Scientist: The target is a DUF3489 domain-containing protein from Rhodobacterales. Its binding site is awkward: a helix with a small greasy strip, crowded by arginines and lysines, with another arginine on a neighbouring strand. How does a 94-residue minibinder cover the grease and also answer all that positive charge? These are the sequences I'm starting from.

Target: MSDKPKTETQTSKAKTSMKSRRVSRSEQLRKLLRRKSGATCAELQEKFGWQPHTARAAISGLRKAGECIERSAGEGGTVYRITERPANA
Starting binder, the first template: SRMMLLRELQRVLRKAKREHERIIPAAPPRYAGYFQFNINVIDEYILEPESVDKSIFDFLRLIRRNVYRYAPKRFRRTMRRILRELISLAKQLN

Modelled complex:
Amino acid sequence: MSDKPKTETQTSKAKTSMKSRRVSRSEQLRKLLRRKSGATCAELQEKFGWQPHTARAAISGLRKAGECIERSAGEGGTVYRITERPANA
Amino acid sequence: SRMMLLRELQRVLRKAKREHERIIPAAPPRYAGYFQFNINVIDEYILEPESVDKSIFDFLRLIRRNVYRYAPKRFRRTMRRILRELISLAKQLN
Repeated sequence: MSDKPKTETQTSKAKTSMKSRRVSRSEQLRKLLRRKSGATCAELQEKFGWQPHTARAAISGLRKAGECIERSAGEGGTVYRITERPANA
Repeated sequence: SRMMLLRELQRVLRKAKREHERIIPAAPPRYAGYFQFNINVIDEYILEPESVDKSIFDFLRLIRRNVYRYAPKRFRRTMRRILRELISLAKQLN
């Protein structure tokens, strides 16, 4: 089957009409960590099927890409959450 | 004390990080990603040493394997020594 087109500004599927589009693992990770609740490493492991060290590497990779990641204590361990400073806040 | 062990763990993890940083320019560029991945994991353990659990032993085995497979041979002896220290500390913490 042919590949769906990759674009930063559109969606695909059959086109589909729609709002359907391919979401990268990096984008999925960012969305999860941008939630008010954030995520623990265990939640990342479960969501993405990662080994524990892979989840740690992913968090570090986001920091190095420029994301601000805060840590807080939670019932299931350290909770990680992306925080941002608006450029013109 | 546990606090002293955690500080010692951080110290030895920084040694491991520095050794990885020496490996990256010395290894073929196609393998740099393996060592950068290890640095990323090390950085998180340094930031949160109290989060160390038994899964660190899988990571230490990964470091050993990646150095053996992808780093110039001259880095093996030093990394083996660092890994022995990390294993010993991790056993005392777990």

Colleague: Keep one caution in mind: every structure and every ranking we discuss is computed, and none has been measured at the bench. In the starting model, the binder's helix 2 does most of the work. F37 and V41 cover the target's H53 and A57, E44 pairs with R63, and D43 pairs with K64. The loop after helix 2 reaches the strands, and helix 3 adds S55 near P52 and F59 against H53.

Scientist: Take the mutant E44R/F59L. E44R reverses a charge in the middle of helix 2, and F59L swaps an aromatic ring for a smaller greasy group on helix 3. What happens?

Colleague: It ranks far worse, so the template stays. E44 forms a salt bridge with the target's R63 and also lies against R56, I59 and S60; F59 rests on H53. The model can't place the mutant reliably. An arginine at 44 would probably be repelled by R63 and R56, but the pair doesn't show how much F59L adds.

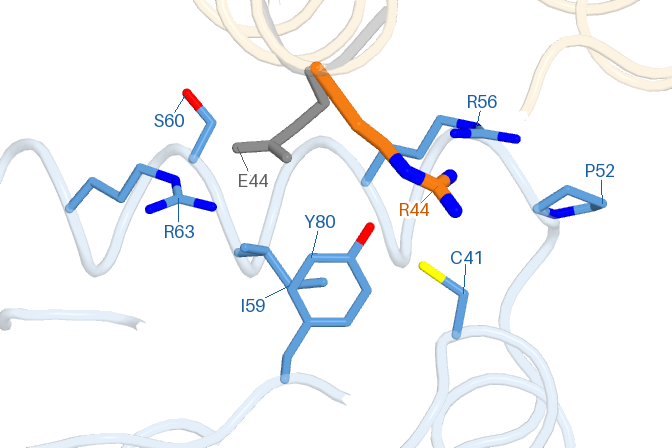
Close-up of E44R laid onto the earlier design's pose, with the old side chain gray, the new one orange and target residues blue, including R56, I59 and R63. Dashes in these pictures mark polar contacts in a single prediction; the text goes by what most predictions agree on, which may be fewer bonds.

Scientist: Now I39W/S55M. Both side chains get bigger, one on helix 2 and one at helix 3. Is there room?

Colleague: Apparently not: this mutant is a far poorer predicted binder, and the template is unchanged. I39 only grazes K64, while S55 sits against P52. The mutant has no dependable pose. Added bulk may be the trouble, though the two mutations can't be separated here.

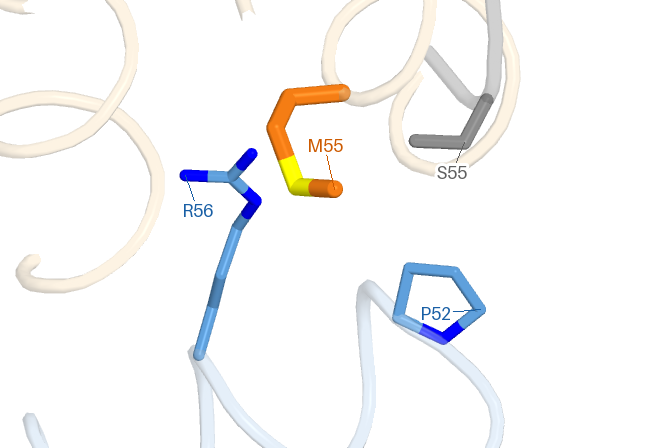
Close-up of S55M laid onto the earlier design's pose, with target residues P52 and R56.

Scientist: What about I39T alone? It makes the same position smaller and more polar.

Colleague: The modelled interaction gets weaker, and the template stays. Again the pose is unreliable. I39 has so little contact with the target, just an edge near K64, that the contacts don't explain the loss.

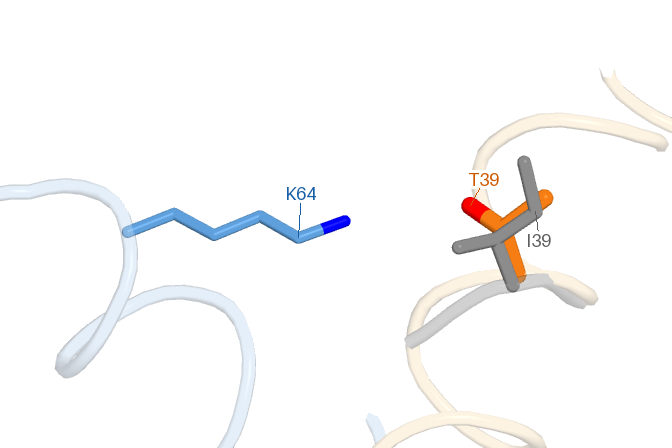
Close-up of I39T beside target residue K64.

Scientist: Next is Q36E/F59Y: a new negative charge early in helix 2, and a hydroxyl added to the ring on helix 3. With so many basic residues on the target, which way does it go?

Colleague: It is predicted to bind far more weakly, so we keep the template. Q36 is only at the fringe of K64, and F59 covers H53. No trustworthy pose comes out, so the contacts don't say why an acid near a lysine fails to help, or which mutation does the harm.

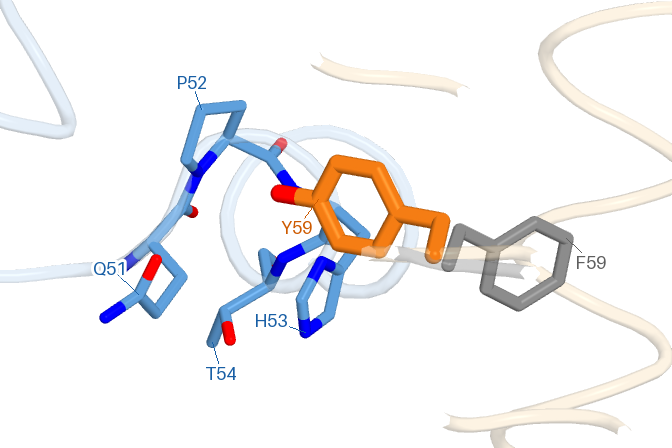
Close-up of F59Y laid onto the earlier design's pose, with target residues Q51, P52, H53 and T54.

Scientist: E48Y is in the loop between helices 2 and 3. It trades a charge for an aromatic ring. Good or bad?

Colleague: This mutant ranks better and becomes the template. E48 hydrogen-bonds to T78 and Y80 on the target's strands. Y48 gives those up and lies against R71 instead, while the binder's E50 gains a salt bridge with R71. My inference is that a broad aromatic ring suits the arginine's long side chain.

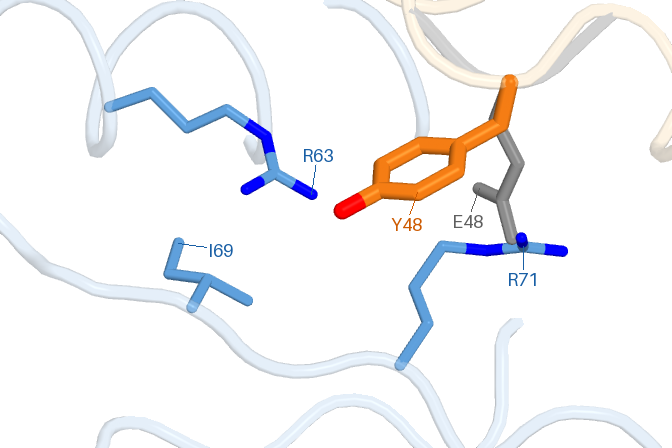
Close-up of E48Y, with the old binder laid onto the new pose, near target residues R63, I69 and R71.

Scientist: Then S55W, by itself, at helix 3. Could a large aromatic ring make more of its surroundings?

Colleague: No, it ranks far worse, and the E48Y template stands. S55 is a small side chain against the target's P52, and with tryptophan the model loses a dependable pose. Size is the likely problem, which also fits the poor result for the mutant containing S55M.

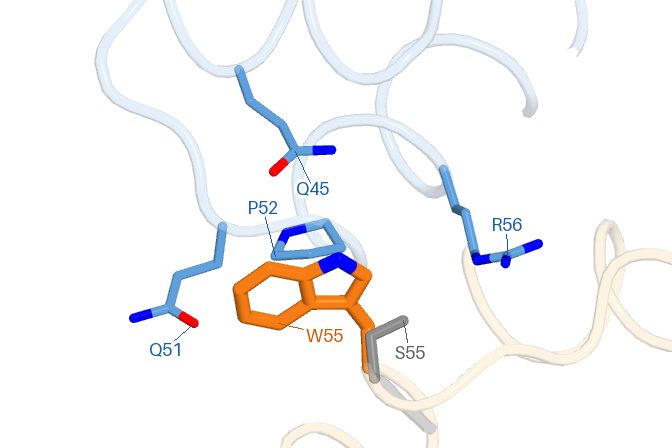
Close-up of S55W laid onto the earlier design's pose, with target residues Q45, Q51, P52 and R56.

Scientist: N40L/V41M changes two neighbours on helix 2, making one greasy and the other longer. Does extra grease pay off?

Colleague: It is a far poorer predicted binder; the template holds. N40 touches A57 and hydrogen-bonds to K64, and its backbone bonds to S60. V41 nestles among H53, R56 and A57. None of this survives in a reliable pose. Leucine can't replace the hydrogen bond to K64, which may be part of the cost, but V41M shares the blame.

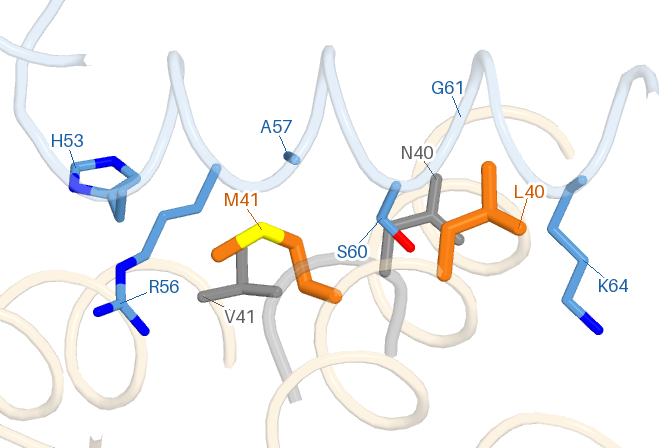
Close-up of N40L and V41M, with target residues H53, R56, A57, S60, G61 and K64.

Scientist: Back in the loop, S51D exchanges a small polar side chain for an acid. What does that do?

Colleague: The modelled interaction gets stronger, and this mutant is the new template. S51 hydrogen-bonds to R56 through both its backbone and its side chain. D51 forms a salt bridge with R71, and E50 lets go of that same arginine. An acid at 51 seems a good match for R71's positive charge, even though one salt bridge replaces another.

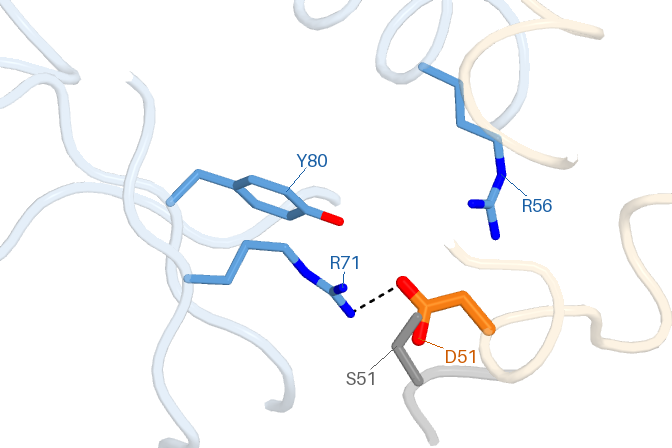
Close-up of S51D, with target residues R56, R71 and Y80.

Scientist: Y34E/F59Y puts an acid near the start of helix 2 and brings back the tyrosine on helix 3. Any gain?

Colleague: It ranks worse, so the template carries on. Y34 rests on K4, near the start of the target chain; E34 sits by K6 instead. Y59 still covers H53, but the whole pose shifts. Acid beside lysine looks sensible on charge alone, so these contacts don't explain the loss.

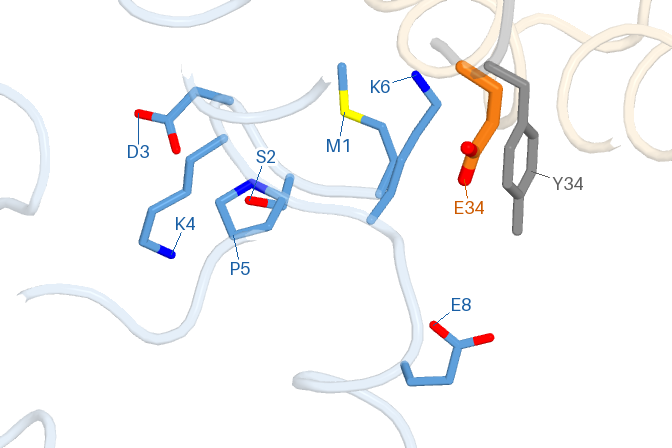
Close-up of Y34E, with target residues M1, S2, D3, K4, P5, K6 and E8.

Scientist: E44R/L47K places two positive side chains on helix 2. How does the template take it?

Colleague: Badly: the mutant is predicted to bind far more weakly, and nothing is carried forward. E44 holds its salt bridge with R63 and touches R56 and I59, while L47 also lies against R63. The mutant has no dependable pose. Positive charge facing R63 is the probable fault, and this is the second failure for a mutant with E44R, though neither tests it alone.

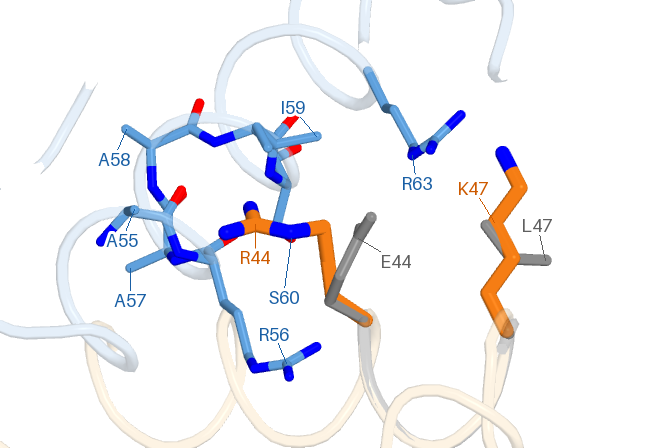
Close-up of E44R and L47K laid onto the earlier design's pose, with target residues A55, R56, A57, A58, I59, S60 and R63.

Scientist: Suppose Y48E restores the original glutamate in the loop, now with D51 alongside. Does the charge help this time?

Colleague: No, it ranks far worse, and Y48 stays in the template. Y48 lies along R71, and the glutamate mutant can't be placed with confidence. Since an acid should like an arginine, charge alone doesn't account for this. The ring's broad surface may matter more at 48.

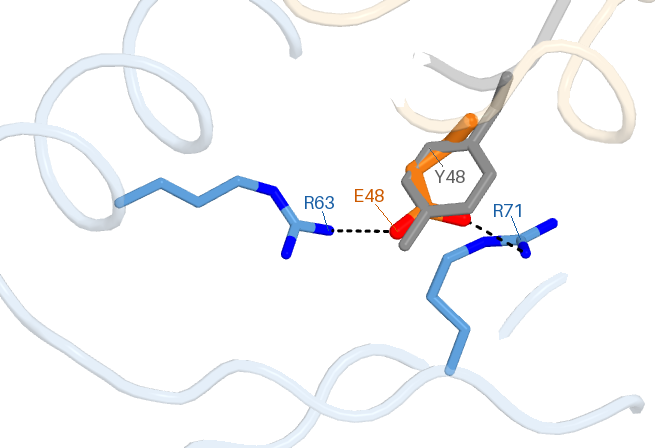
Close-up of Y48E, with target residues R63 and R71.

Scientist: F37L/D51Y trims an aromatic ring on helix 2 and puts one in the loop in place of the acid. What is the verdict?

Colleague: It is a far poorer predicted binder, so the template is kept. F37 covers P5, H53, T54 and A57, and D51 has its salt bridge with R71. The model settles on no reliable pose. The mutant gives up both a large greasy surface and a matched charge; either could be behind the drop.

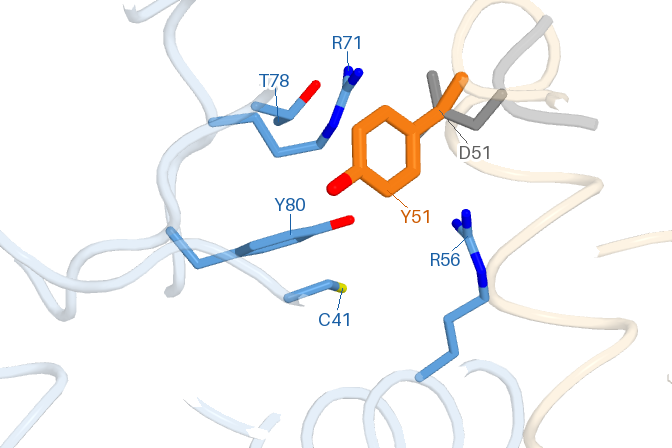
Close-up of D51Y, with target residues C41, R56, R71, T78 and Y80.

Scientist: I39Q returns to helix 2 with a longer, polar side chain. Better suited to a charged neighbourhood?

Colleague: It ranks worse, and the template remains. Q39 finds no lasting contact with the target, and D43 loses its touch on K64. I39 itself does little there, so the direct contacts again explain only part of this at best. Still, the isoleucine outranks every replacement tried.

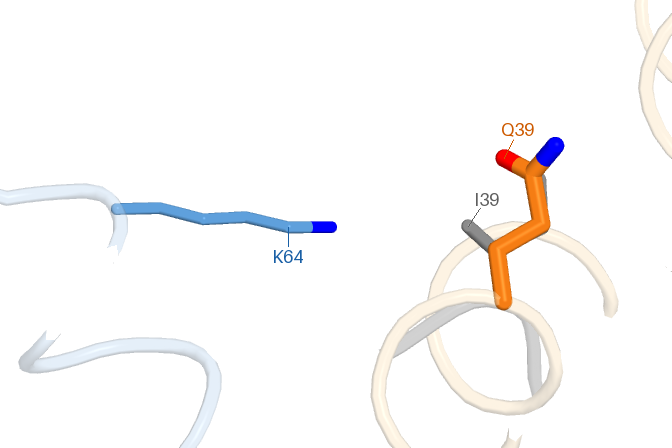
Close-up of I39Q beside target residue K64.

Scientist: And Y34N, alone? It removes a ring near the start of helix 2.

Colleague: The ranking hardly moves, so the template is unchanged. Y34's contact with K4 disappears and nothing replaces it. That contact seems to contribute little to the prediction.

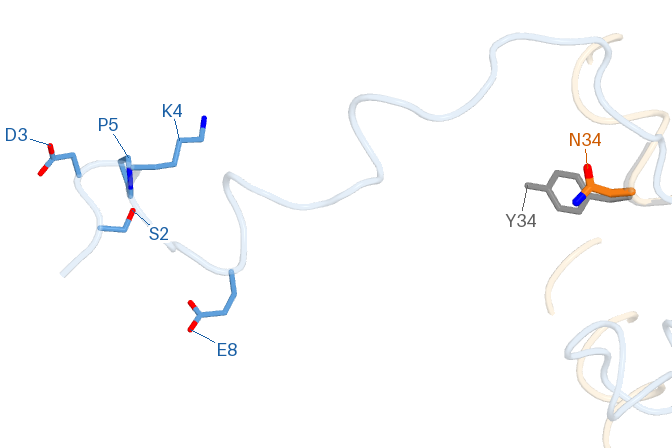
Close-up of Y34N, with target residues S2, D3, K4, P5 and E8.

Scientist: F59Y has only appeared in company so far. What does it do alone?

Colleague: It comes out level with the template, which we keep. Tyrosine covers H53 just as phenylalanine does, and E50 regains a salt bridge with R71 without improving the rank. An aromatic ring seems to be what counts at 59, with or without the hydroxyl. That casts suspicion on Y34E in the earlier pair, though the combination could matter.

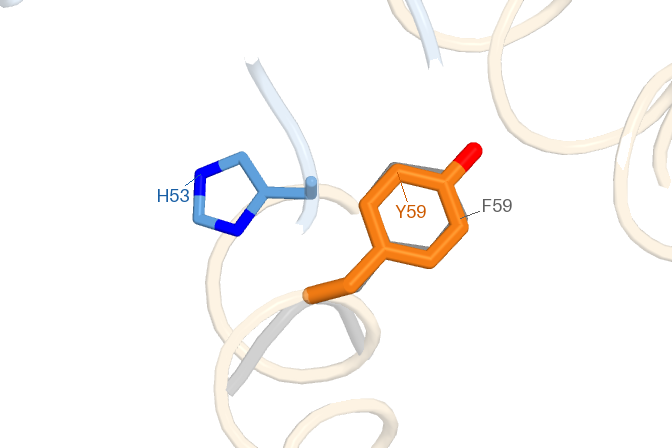
Close-up of F59Y beside target residue H53.

Scientist: N40D/S55T gives helix 2 another acid and makes a small side chain on helix 3 slightly larger. Does the template accept both?

Colleague: Yes, this mutant is predicted to bind more tightly and becomes the template. D40 keeps the contact with A57 and the backbone hydrogen bond to S60, and its side chain now forms a salt bridge with K64. T55 still sits against P52. Full charge pairing with the lysine is a plausible reason, but the two mutations aren't separated.

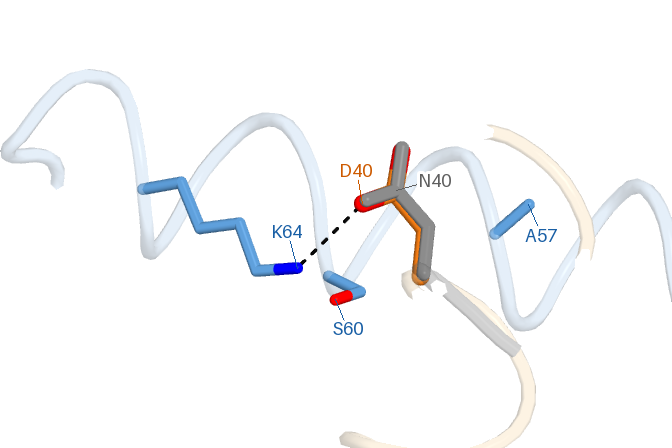
Close-up of N40D, with target residues A57, S60 and K64.

Scientist: So which design comes out on top, and how far has it moved?

Colleague: The current template, carrying E48Y/S51D/N40D/S55T. It ranks far better than the starting design, and its interface is predicted with confidence.

Best design: SRMMLLRELQRVLRKAKREHERIIPAAPPRYAGYFQFNIDVIDEYILYPEDVDKTIFDFLRLIRRNVYRYAPKRFRRTMRRILRELISLAKQLN

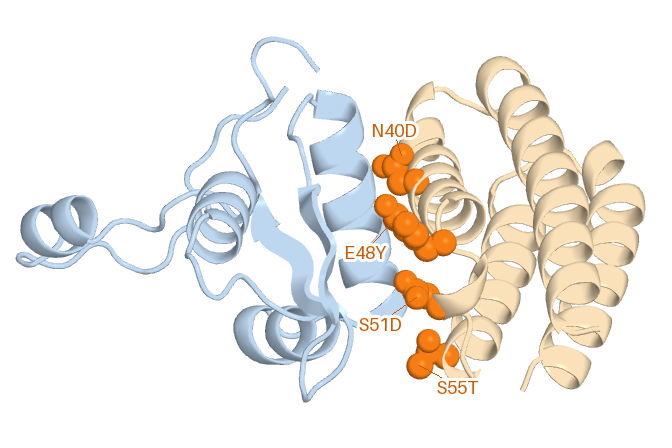
The whole final complex, with the target pale blue, the binder pale orange, and the side chains that differ from the start shown as orange spheres.

Scientist: What does this target want from a binder, then?

Colleague: The predictions favor a greasy core ringed by acids. F37, V41 and an aromatic at 59 cover the area around H53 and A57; phenylalanine and tyrosine do equally well at 59 when compared directly. Around that core, acids answer the bases: D40 and D43 for K64, E44 for R63, D51 for R71. At 48, tyrosine against R71 is favored over glutamate, in two separate comparisons.

Scientist: And what should be avoided?

Colleague: Positive charge at 44, and probably at 47, facing R63. Bulk at 55: tryptophan fails alone and methionine fails in a pair, while serine and threonine fit beside P52. Leave I39 alone, even though its contacts don't say why. And don't add acids just because a lysine is near, since the mutants with Q36E and Y34E both rank worse. The cases for D40, and against changing F37 or V41, rest on paired mutations, so hold those more loosely.